Client: What does this nanobody rest on, and how does it sit against its target, glutaredoxin?

Target: MSDFDQVPGEEPQVDERPRVTVYVKPSGKGLPVCQGCKATLRKLDEAGIPHNKIIVHDDHLELIDELKREATALGVACEMPFVHVYYPATTDETTWFGYQPDKINKLKEDHS

Starting nanobody: EVQLVESGGGLVQAGGSLRLSCVASGIIFSILHMAWYRQPPGNERDWVATIYLLTIDYADSVKGRFTVSRDNAKNTLYLQMNSLEPEDTATYYCWDGSNRIWGQGTLVTVSS

In silico complex, binder last:
Amino acid sequence: MSDFDQVPGEEPQVDERPRVTVYVKPSGKGLPVCQGCKATLRKLDEAGIPHNKIIVHDDHLELIDELKREATALGVACEMPFVHVYYPATTDETTWFGYQPDKINKLKEDHS
Amino acid sequence: EVQLVESGGGLVQAGGSLRLSCVASGIIFSILHMAWYRQPPGNERDWVATIYLLTIDYADSVKGRFTVSRDNAKNTLYLQMNSLEPEDTATYYCWDGSNRIWGQGTLVTVSS
Repeated sequence: MSDFDQVPGEEPQVDERPRVTVYVKPSGKGLPVCQGCKATLRKLDEAGIPHNKIIVHDDHLELIDELKREATALGVACEMPFVHVYYPATTDETTWFGYQPDKINKLKEDHS
Repeated sequence: EVQLVESGGGLVQAGGSLRLSCVASGIIFSILHMAWYRQPPGNERDWVATIYLLTIDYADSVKGRFTVSRDNAKNTLYLQMNSLEPEDTATYYCWDGSNRIWGQGTLVTVSS
């Protein structure tokens, strides 16, 4: 392997992109609207940031328990959506609860 | 102390299949934040797949051929590898994102 393959300043490769997953509340007739979920998904779409969406149903008890554990670790309320960002190349990650447009703006800078 | 032990590697012909196992010892309550990586001979470690909560995400190069699954009762993460190609030759590593611990790896060699 040549050292020349690691030239500084090369454009990011696709596999260096963050992997984004958004956990949202169920939606539909008779259910409360999760405004944070809608705002988060809309802002990610408008920014052109690829993402997975996971609907957290009330009977997903193990998932709900894990989300509550995440909220406790972050010192915040378990208020949807929950966002997980993973950087496969470095194993770094970031998580947050709720609609946080400043964090999404930061992703756009990293993604683009 | 948490340790990860991979197994199931070996020599296989192109087009063949292997199933890798990653057994966690110590306290890993559920296999909800783990990943598979691989290091081809003489190359950097590459991301293969991540399981985080309900999301299983795959690198483009393995999508459709590799499948991650888990058995929480056995504290085991699996990587089913089908339609193997010579470029899949690598040492495969299990990664625990919660404890940030690597396994020691298991060698997969795909011959044509």

Consultant: All the structures and outcomes here come from computation, not measurement. Numbering is sequential along each chain, not an antibody scheme.

The binder's CDR2 lies along the target's strands, around Arg19, Tyr23, Phe82, His84 and Tyr86, and reaches helical Leu63. In CDR1, Leu32 meets target Glu66 and His33 hydrogen-bonds to target Glu93. Framework and CDR3 residues cover target Pro88 and Thr91. Each mutant is compared with the parent, the best design up to that point.

Client: In the binder, what about Ile31 to Tyr, His33 to Leu and Leu53 to Phe? Ile31 has no lasting contact, His33 bonds to target Glu93, and Leu53 rests on target Tyr23 and Phe82.

Consultant: This mutant ranks far lower, with no reliable placement on the target. Leucine cannot make the histidine's hydrogen bond, which may matter, but the mutations cannot be separated here.

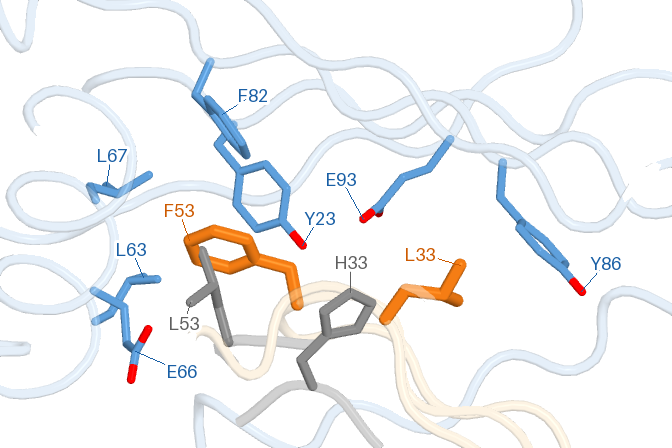
Leu53 to Phe and His33 to Leu near target Tyr23, Phe82 and Glu93, with old side chains gray, new ones orange and target residues blue. Only one of the repeated predictions is pictured each time, with dashes for its possible hydrogen bonds; the description keeps to bonds found in a majority of the models.

Client: And Gly97 to Phe? This CDR3 glycine just grazes target Glu93.

Consultant: Predicted binding is much weaker, and the docking becomes uncertain. The loop may need glycine's flexibility or lack room for a ring.

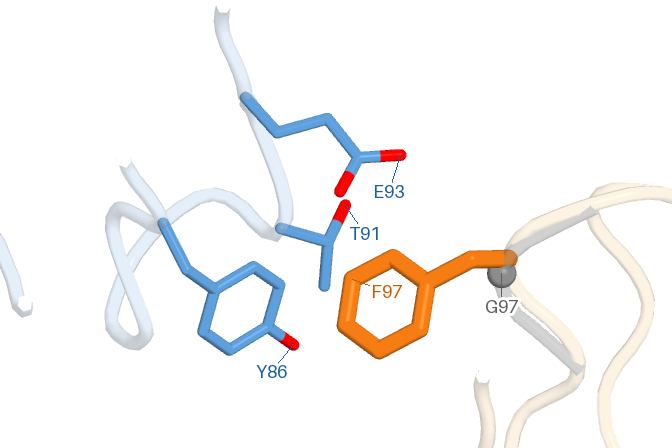
Gly97 to Phe, overlaid on the parent's pose, near target Tyr86, Thr91 and Glu93.

Client: Take Leu32 to Val, Thr50 to Asn and Asp57 to Tyr. Leu32 touches target Glu66, Thr50 touches target Tyr86, and Asp57 forms a salt bridge with target Arg19.

Consultant: Predicted affinity increases, and this mutant becomes the parent. Tyr57 lies against target Arg19 and Asn52 and hydrogen-bonds to target Thr21, Asn52 and the Val20 backbone. Asn50 stays on target Tyr86, while Val32 only skims the helix. A ring with a hydroxyl plausibly engages more of the sheet than a short acid can, though its contribution is not isolated.

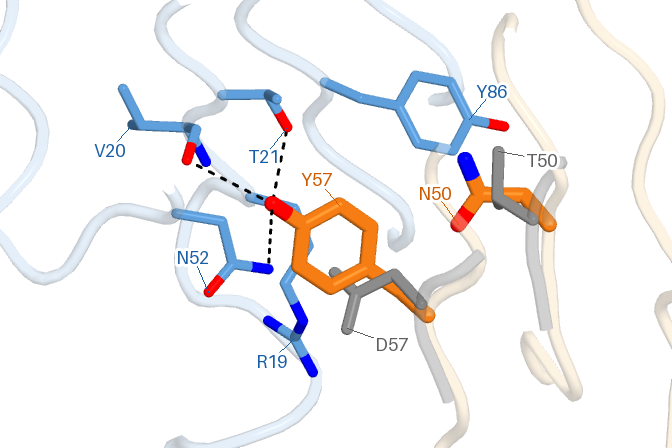
Asp57 to Tyr and Thr50 to Asn with target Arg19, Val20, Thr21, Asn52 and Tyr86.

Client: How do Tyr52 to Leu, Leu53 to Val and Ala59 to Arg fare? Tyr52 contacts target Tyr23, Phe82 and His84, Leu53 sits among target Tyr23, Leu63 and Glu66, and Ala59 brushes target Asp15.

Consultant: They are expected to reduce affinity sharply, and no dependable complex emerges. Smaller side chains at 52 and 53 may leave the aromatic patch poorly covered.

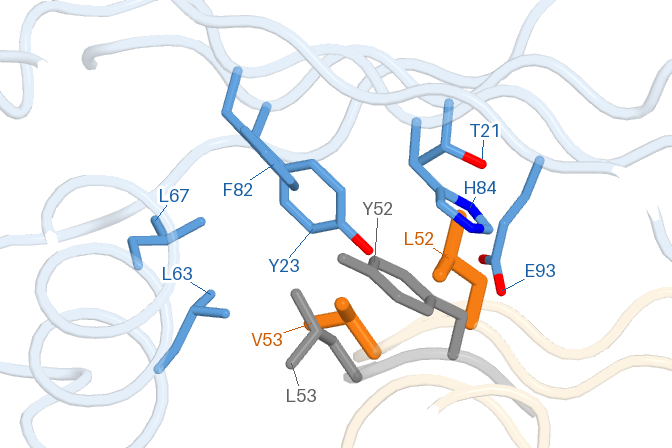
Leu53 to Val and Tyr52 to Leu, overlaid on the parent's pose, near target Tyr23, Leu63, Phe82 and His84.

Client: Suppose Tyr52 to Leu comes with Asn50 to Arg and Tyr57 to Leu. Asn50 touches target Tyr86, and the tyrosines lie along the strands.

Consultant: The mutant ranks far lower and has no settled position. Leucines offer neither rings nor hydroxyls, a plausible cost, although the long Arg50 could also contribute.

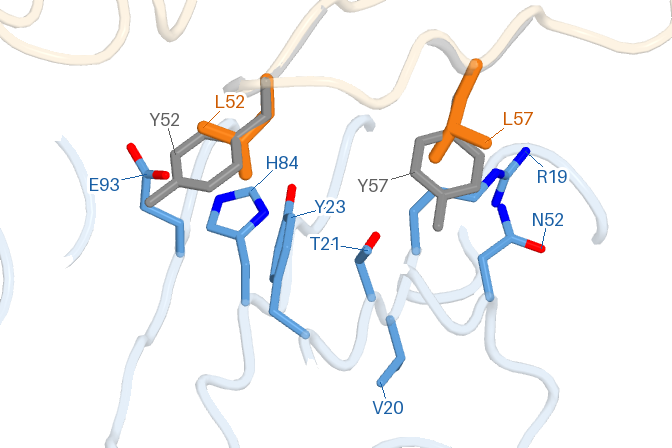
Tyr52 to Leu and Tyr57 to Leu, overlaid on the parent's pose, near target Arg19, Thr21, Tyr23 and His84.

Client: What does Leu53 to Phe do alone, where leucine meets target Tyr23, Leu63 and Glu66?

Consultant: Predicted affinity decreases greatly, leaving the binding mode unresolved. This spot between sheet and helix seems to suit branched leucine better than a flat phenyl ring.

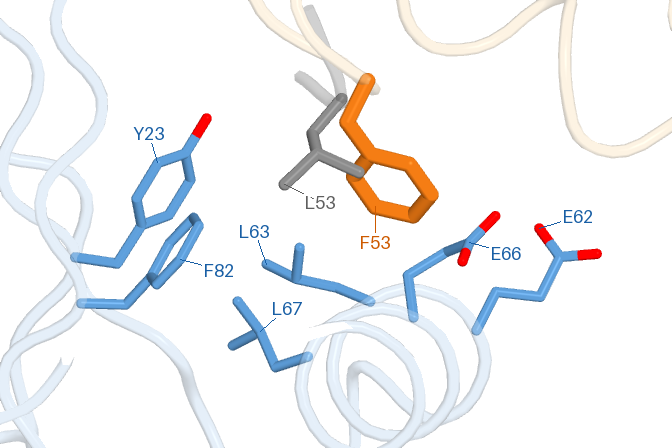
Leu53 to Phe, overlaid on the parent's pose, among target Tyr23, Leu63, Glu66 and Phe82.

Client: And Leu53 to Phe with Tyr52 to Glu and Tyr57 to Arg? That changes the residues facing target Tyr23, Phe82 and Arg19.

Consultant: Predicted binding is far weaker, without a credible arrangement. Phe53 could account for that alone, so we learn little about the charges, though Arg57 might repel target Arg19.

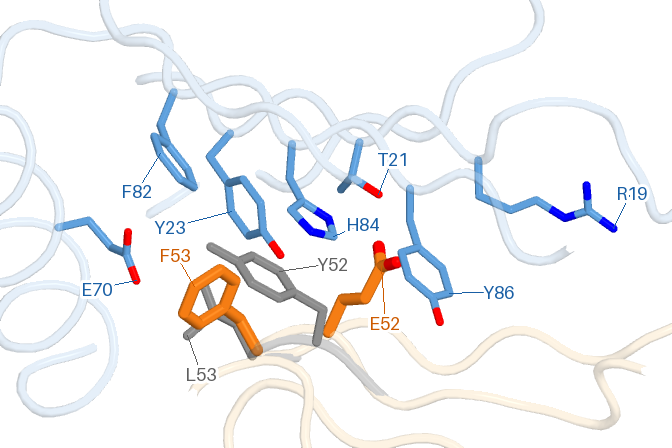
Leu53 to Phe and Tyr52 to Glu, overlaid on the parent's pose, near target Tyr23, Glu70, Phe82 and His84.

Client: What about Ile31 to Tyr by itself? The isoleucine has no regular partner on the target.

Consultant: It ranks higher and is carried forward. Tyr31 rests against target Glu62 and Glu66 and hydrogen-bonds to Glu62. Its longer reach and polar tip probably let an idle CDR1 position engage the acidic helix.

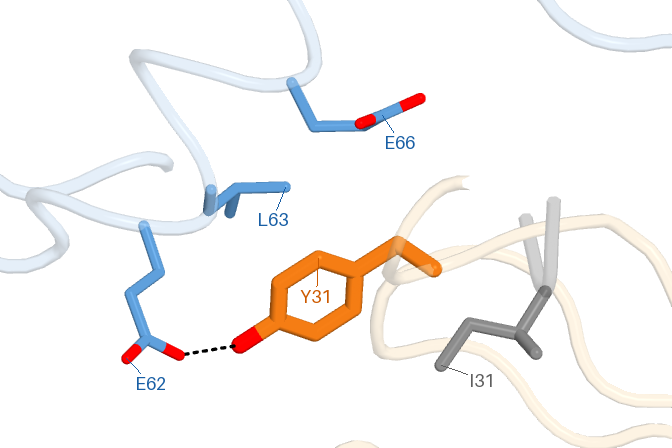
Ile31 to Tyr, with the old binder overlaid on the new pose, beside target Glu62, Leu63 and Glu66.

Client: How does Leu53 to Phe behave in this parent, where leucine touches target Tyr23, Leu63, Glu66 and Phe82?

Consultant: Predicted affinity decreases steeply, and the placement is again unreliable. The apparent preference for leucine persists with Tyr31 present.

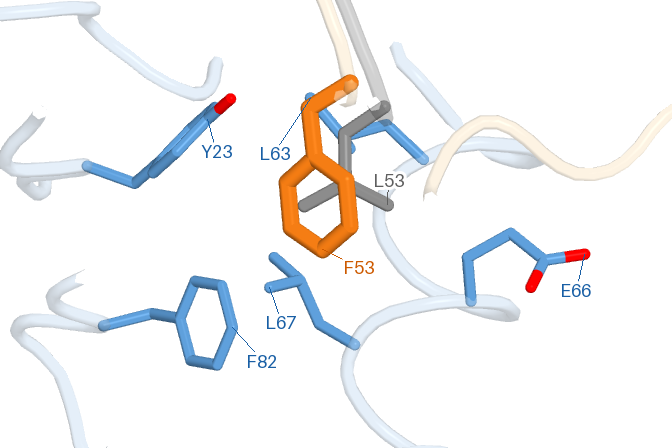
Leu53 to Phe amid target Tyr23, Leu63, Glu66, Leu67 and Phe82.

Client: Consider Asn50 to Thr, restoring the original residue against target Tyr86.

Consultant: Predicted binding is weaker. Thr50 still touches that tyrosine, but binder Tyr57 loses its hold on target Val20 and Asn52, gaining contacts with target Thr21 and His84. The cost may be indirect, through how Tyr57 sits in this parent.

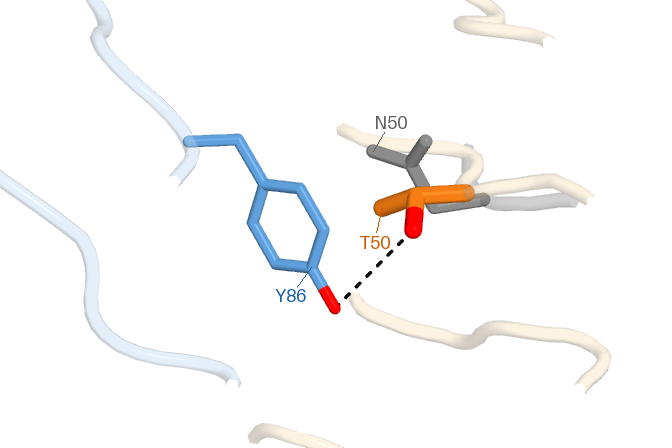
Asn50 to Thr beside target Tyr86.

Client: And Arg100 to Leu? The arginine hydrogen-bonds to target Thr91, including its backbone.

Consultant: That is expected to reduce affinity. Leu100 finds no stable contact, presumably because this edge needs a long hydrogen-bond donor.

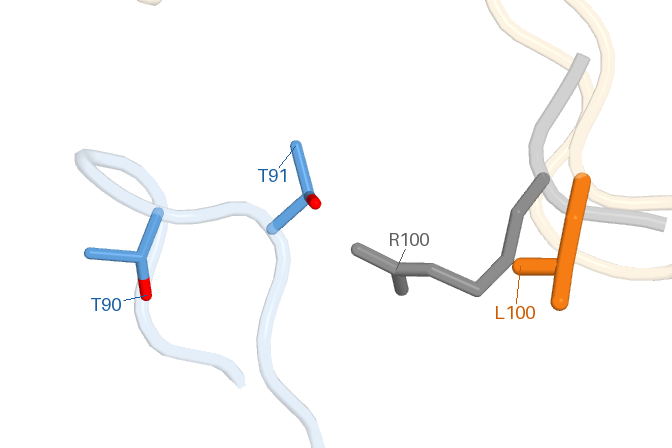
Arg100 to Leu near target Thr90 and Thr91.

Client: What happens with Tyr52 to Trp, Leu53 to Asn, Leu54 to Pro and Trp95 to Tyr? Tyr52 now also bonds to target Glu70, both leucines touch target Leu63, and Trp95 covers target Tyr86 and Thr91.

Consultant: The combination ranks far lower, with no trustworthy docking. Asparagine puts a polar group in a largely nonpolar spot, and proline may distort CDR2, but no single cause can be assigned.

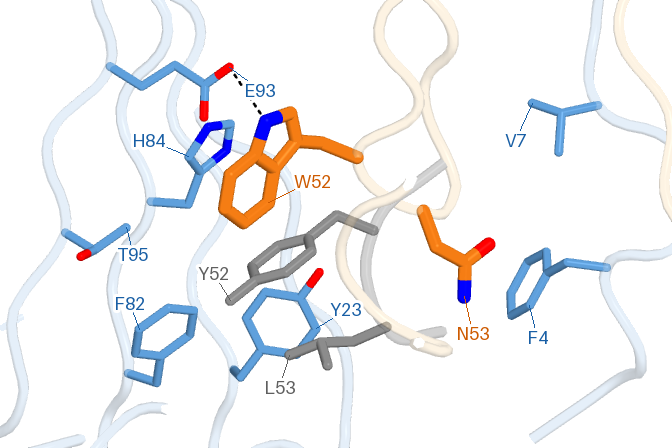
Tyr52 to Trp and Leu53 to Asn near target Tyr23, Phe82, His84 and Glu93.

Client: How about Tyr31 to Phe? The tyrosine lies on target Glu62 and Glu66, hydrogen-bonding to Glu62.

Consultant: Predicted affinity decreases dramatically, and the complex is no longer well defined. Only the hydroxyl is removed, so a wholly nonpolar ring may suit these acids poorly. The lost bond cannot explain the size of the drop, since Ile31 also lacks it and still docks.

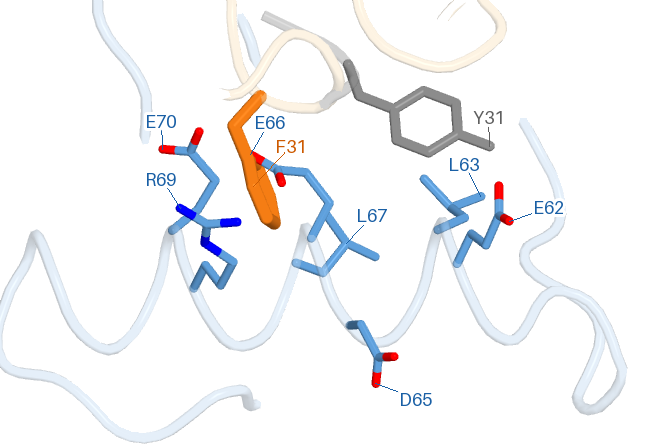
Tyr31 to Phe, overlaid on the parent's pose, near target Glu62, Leu63 and Glu66.

Client: Take Ile28 to Asp, Asn50 to Thr, Thr55 to Ala and Ser98 to Arg. Ile28 and Ser98 make no sustained contact, Asn50 touches target Tyr86, and Thr55 touches target Thr21 and bonds to target Tyr23.

Consultant: Together they are expected to enhance affinity, and this becomes the parent. Arg98 forms a salt bridge with target Glu66. Ala55 keeps the contact with target Thr21 but loses the hydrogen bond, Thr50 stays on target Tyr86, and Asp28 remains uninvolved. The charge pair is a likely contributor, though never tested alone. Binder Tyr57 keeps its bonds this time, so the effect of Thr50 seems to depend on context.

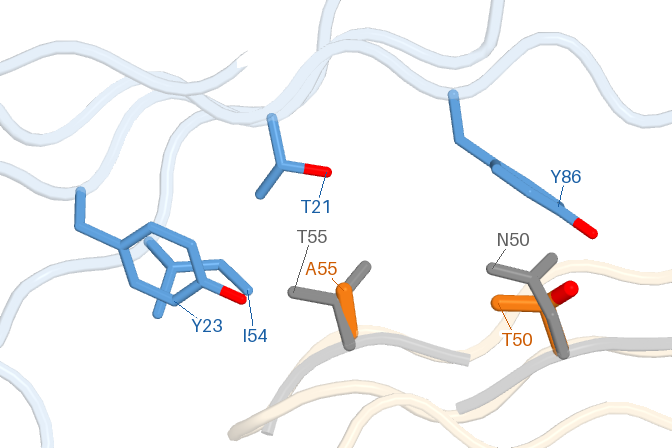
Thr55 to Ala and Asn50 to Thr with target Thr21, Tyr23, Ile54 and Tyr86.

Client: What of Tyr52 to Arg, Leu53 to Phe and Ile56 to Thr? Tyr52 and Leu53 flank target Phe82, while Ile56 has no consistent contact.

Consultant: This ranks far lower. Arg52 makes salt bridges with target Glu70 and Glu93, Phe53 adds a contact with Glu70, and Thr56 stays clear. But the binder shifts, and its His33 and Tyr37 lose their hydrogen bonds to target Glu93 and Pro88. The new charge pairs apparently fail to offset the disturbed fit.

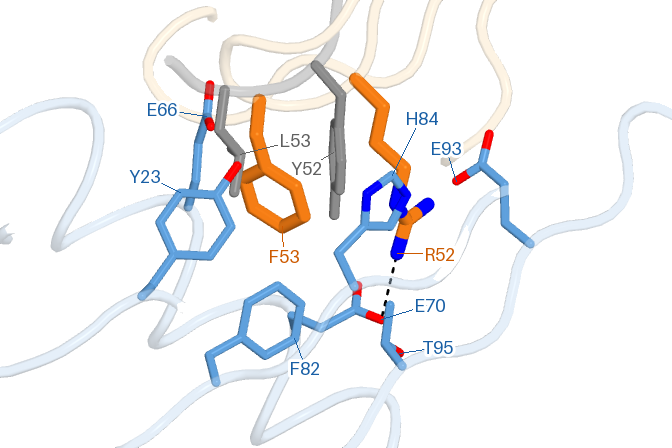
Leu53 to Phe and Tyr52 to Arg with target Tyr23, Glu70, Phe82 and Glu93.

Client: And Tyr31 to Gln, Leu53 to Trp, Tyr58 to Trp and Arg100 to Ser? Tyr31 lies along target His60, Glu62 and Glu66, Leu53 sits between sheet and helix, Tyr58 grazes target Arg19, and Arg100 bonds to target Thr91.

Consultant: Predicted binding is weaker. Trp53 reaches further, to target Leu67 and Glu70, and the Trp58 backbone bonds to target Arg19. However, Gln31 retains only target Glu66, Ser100 is out of contact, and Tyr57 loosens, which may outweigh the gains. Since tryptophan can be accommodated at 53, bulk alone does not explain the Phe53 results.

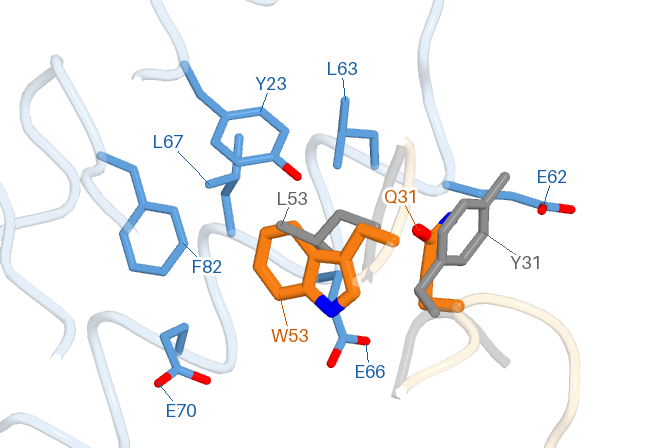
Leu53 to Trp and Tyr31 to Gln with target Tyr23, Glu62, Glu66, Leu67 and Glu70.

Client: What if Tyr52 to Arg and Leu53 to Phe, both by target Phe82, come with Gly97 to Pro, near target Glu93?

Consultant: Predicted affinity decreases heavily, and no convincing pose remains. Proline may constrain CDR3, but the other two mutations already rank poorly without it.

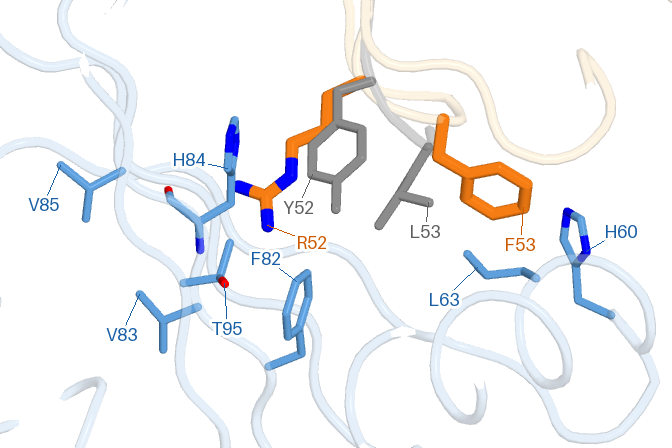
Leu53 to Phe and Tyr52 to Arg, overlaid on the parent's pose, near target Leu63, Phe82 and His84.

Client: Which design comes out best overall?

Consultant: The one carrying Ile28 to Asp, Ile31 to Tyr, Leu32 to Val, Thr55 to Ala, Asp57 to Tyr and Ser98 to Arg, with position 50 back at threonine. It ranks far higher than the start, and its interface is predicted with confidence.

Final nanobody: EVQLVESGGGLVQAGGSLRLSCVASGIDFSYVHMAWYRQPPGNERDWVATIYLLAIYYADSVKGRFTVSRDNAKNTLYLQMNSLEPEDTATYYCWDGRNRIWGQGTLVTVSS

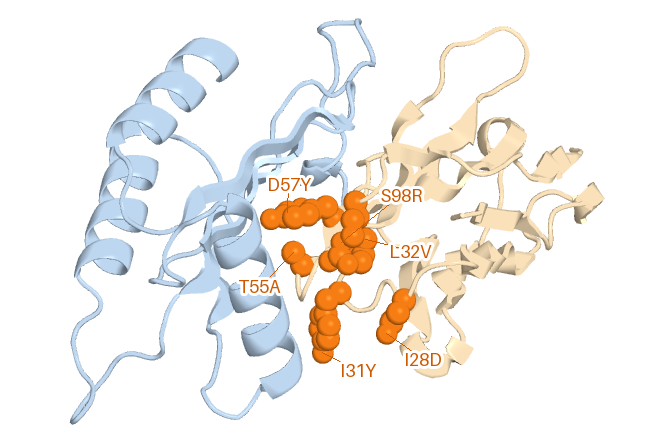
The final complex, target pale blue and binder pale orange, with side chains that differ from the start as orange spheres.

Client: So what does this target want from a binder?

Consultant: The predictions favor a central Tyr52 over target Phe82 and His84, with Leu53 between sheet and helix. Beside them, they favor tyrosine at 57, combining ring contact with hydrogen bonds around target Arg19, Thr21 and Asn52. The acidic helix appears to suit a hydroxyl-bearing ring at 31 and probably a positive charge at 98. On the other flank, the favored design keeps His33 bonded to target Glu93, Tyr37 and Trp95 around target Tyr86 and Thr91, and Arg100 donating hydrogen bonds to Thr91.

They disfavor phenylalanine at 31, 53 or 97 and leucine at 100. Every mutant replacing Tyr52 also ranks far lower, though always with other mutations present. Extra contacts are not expected to help when they come at the cost of the established fit.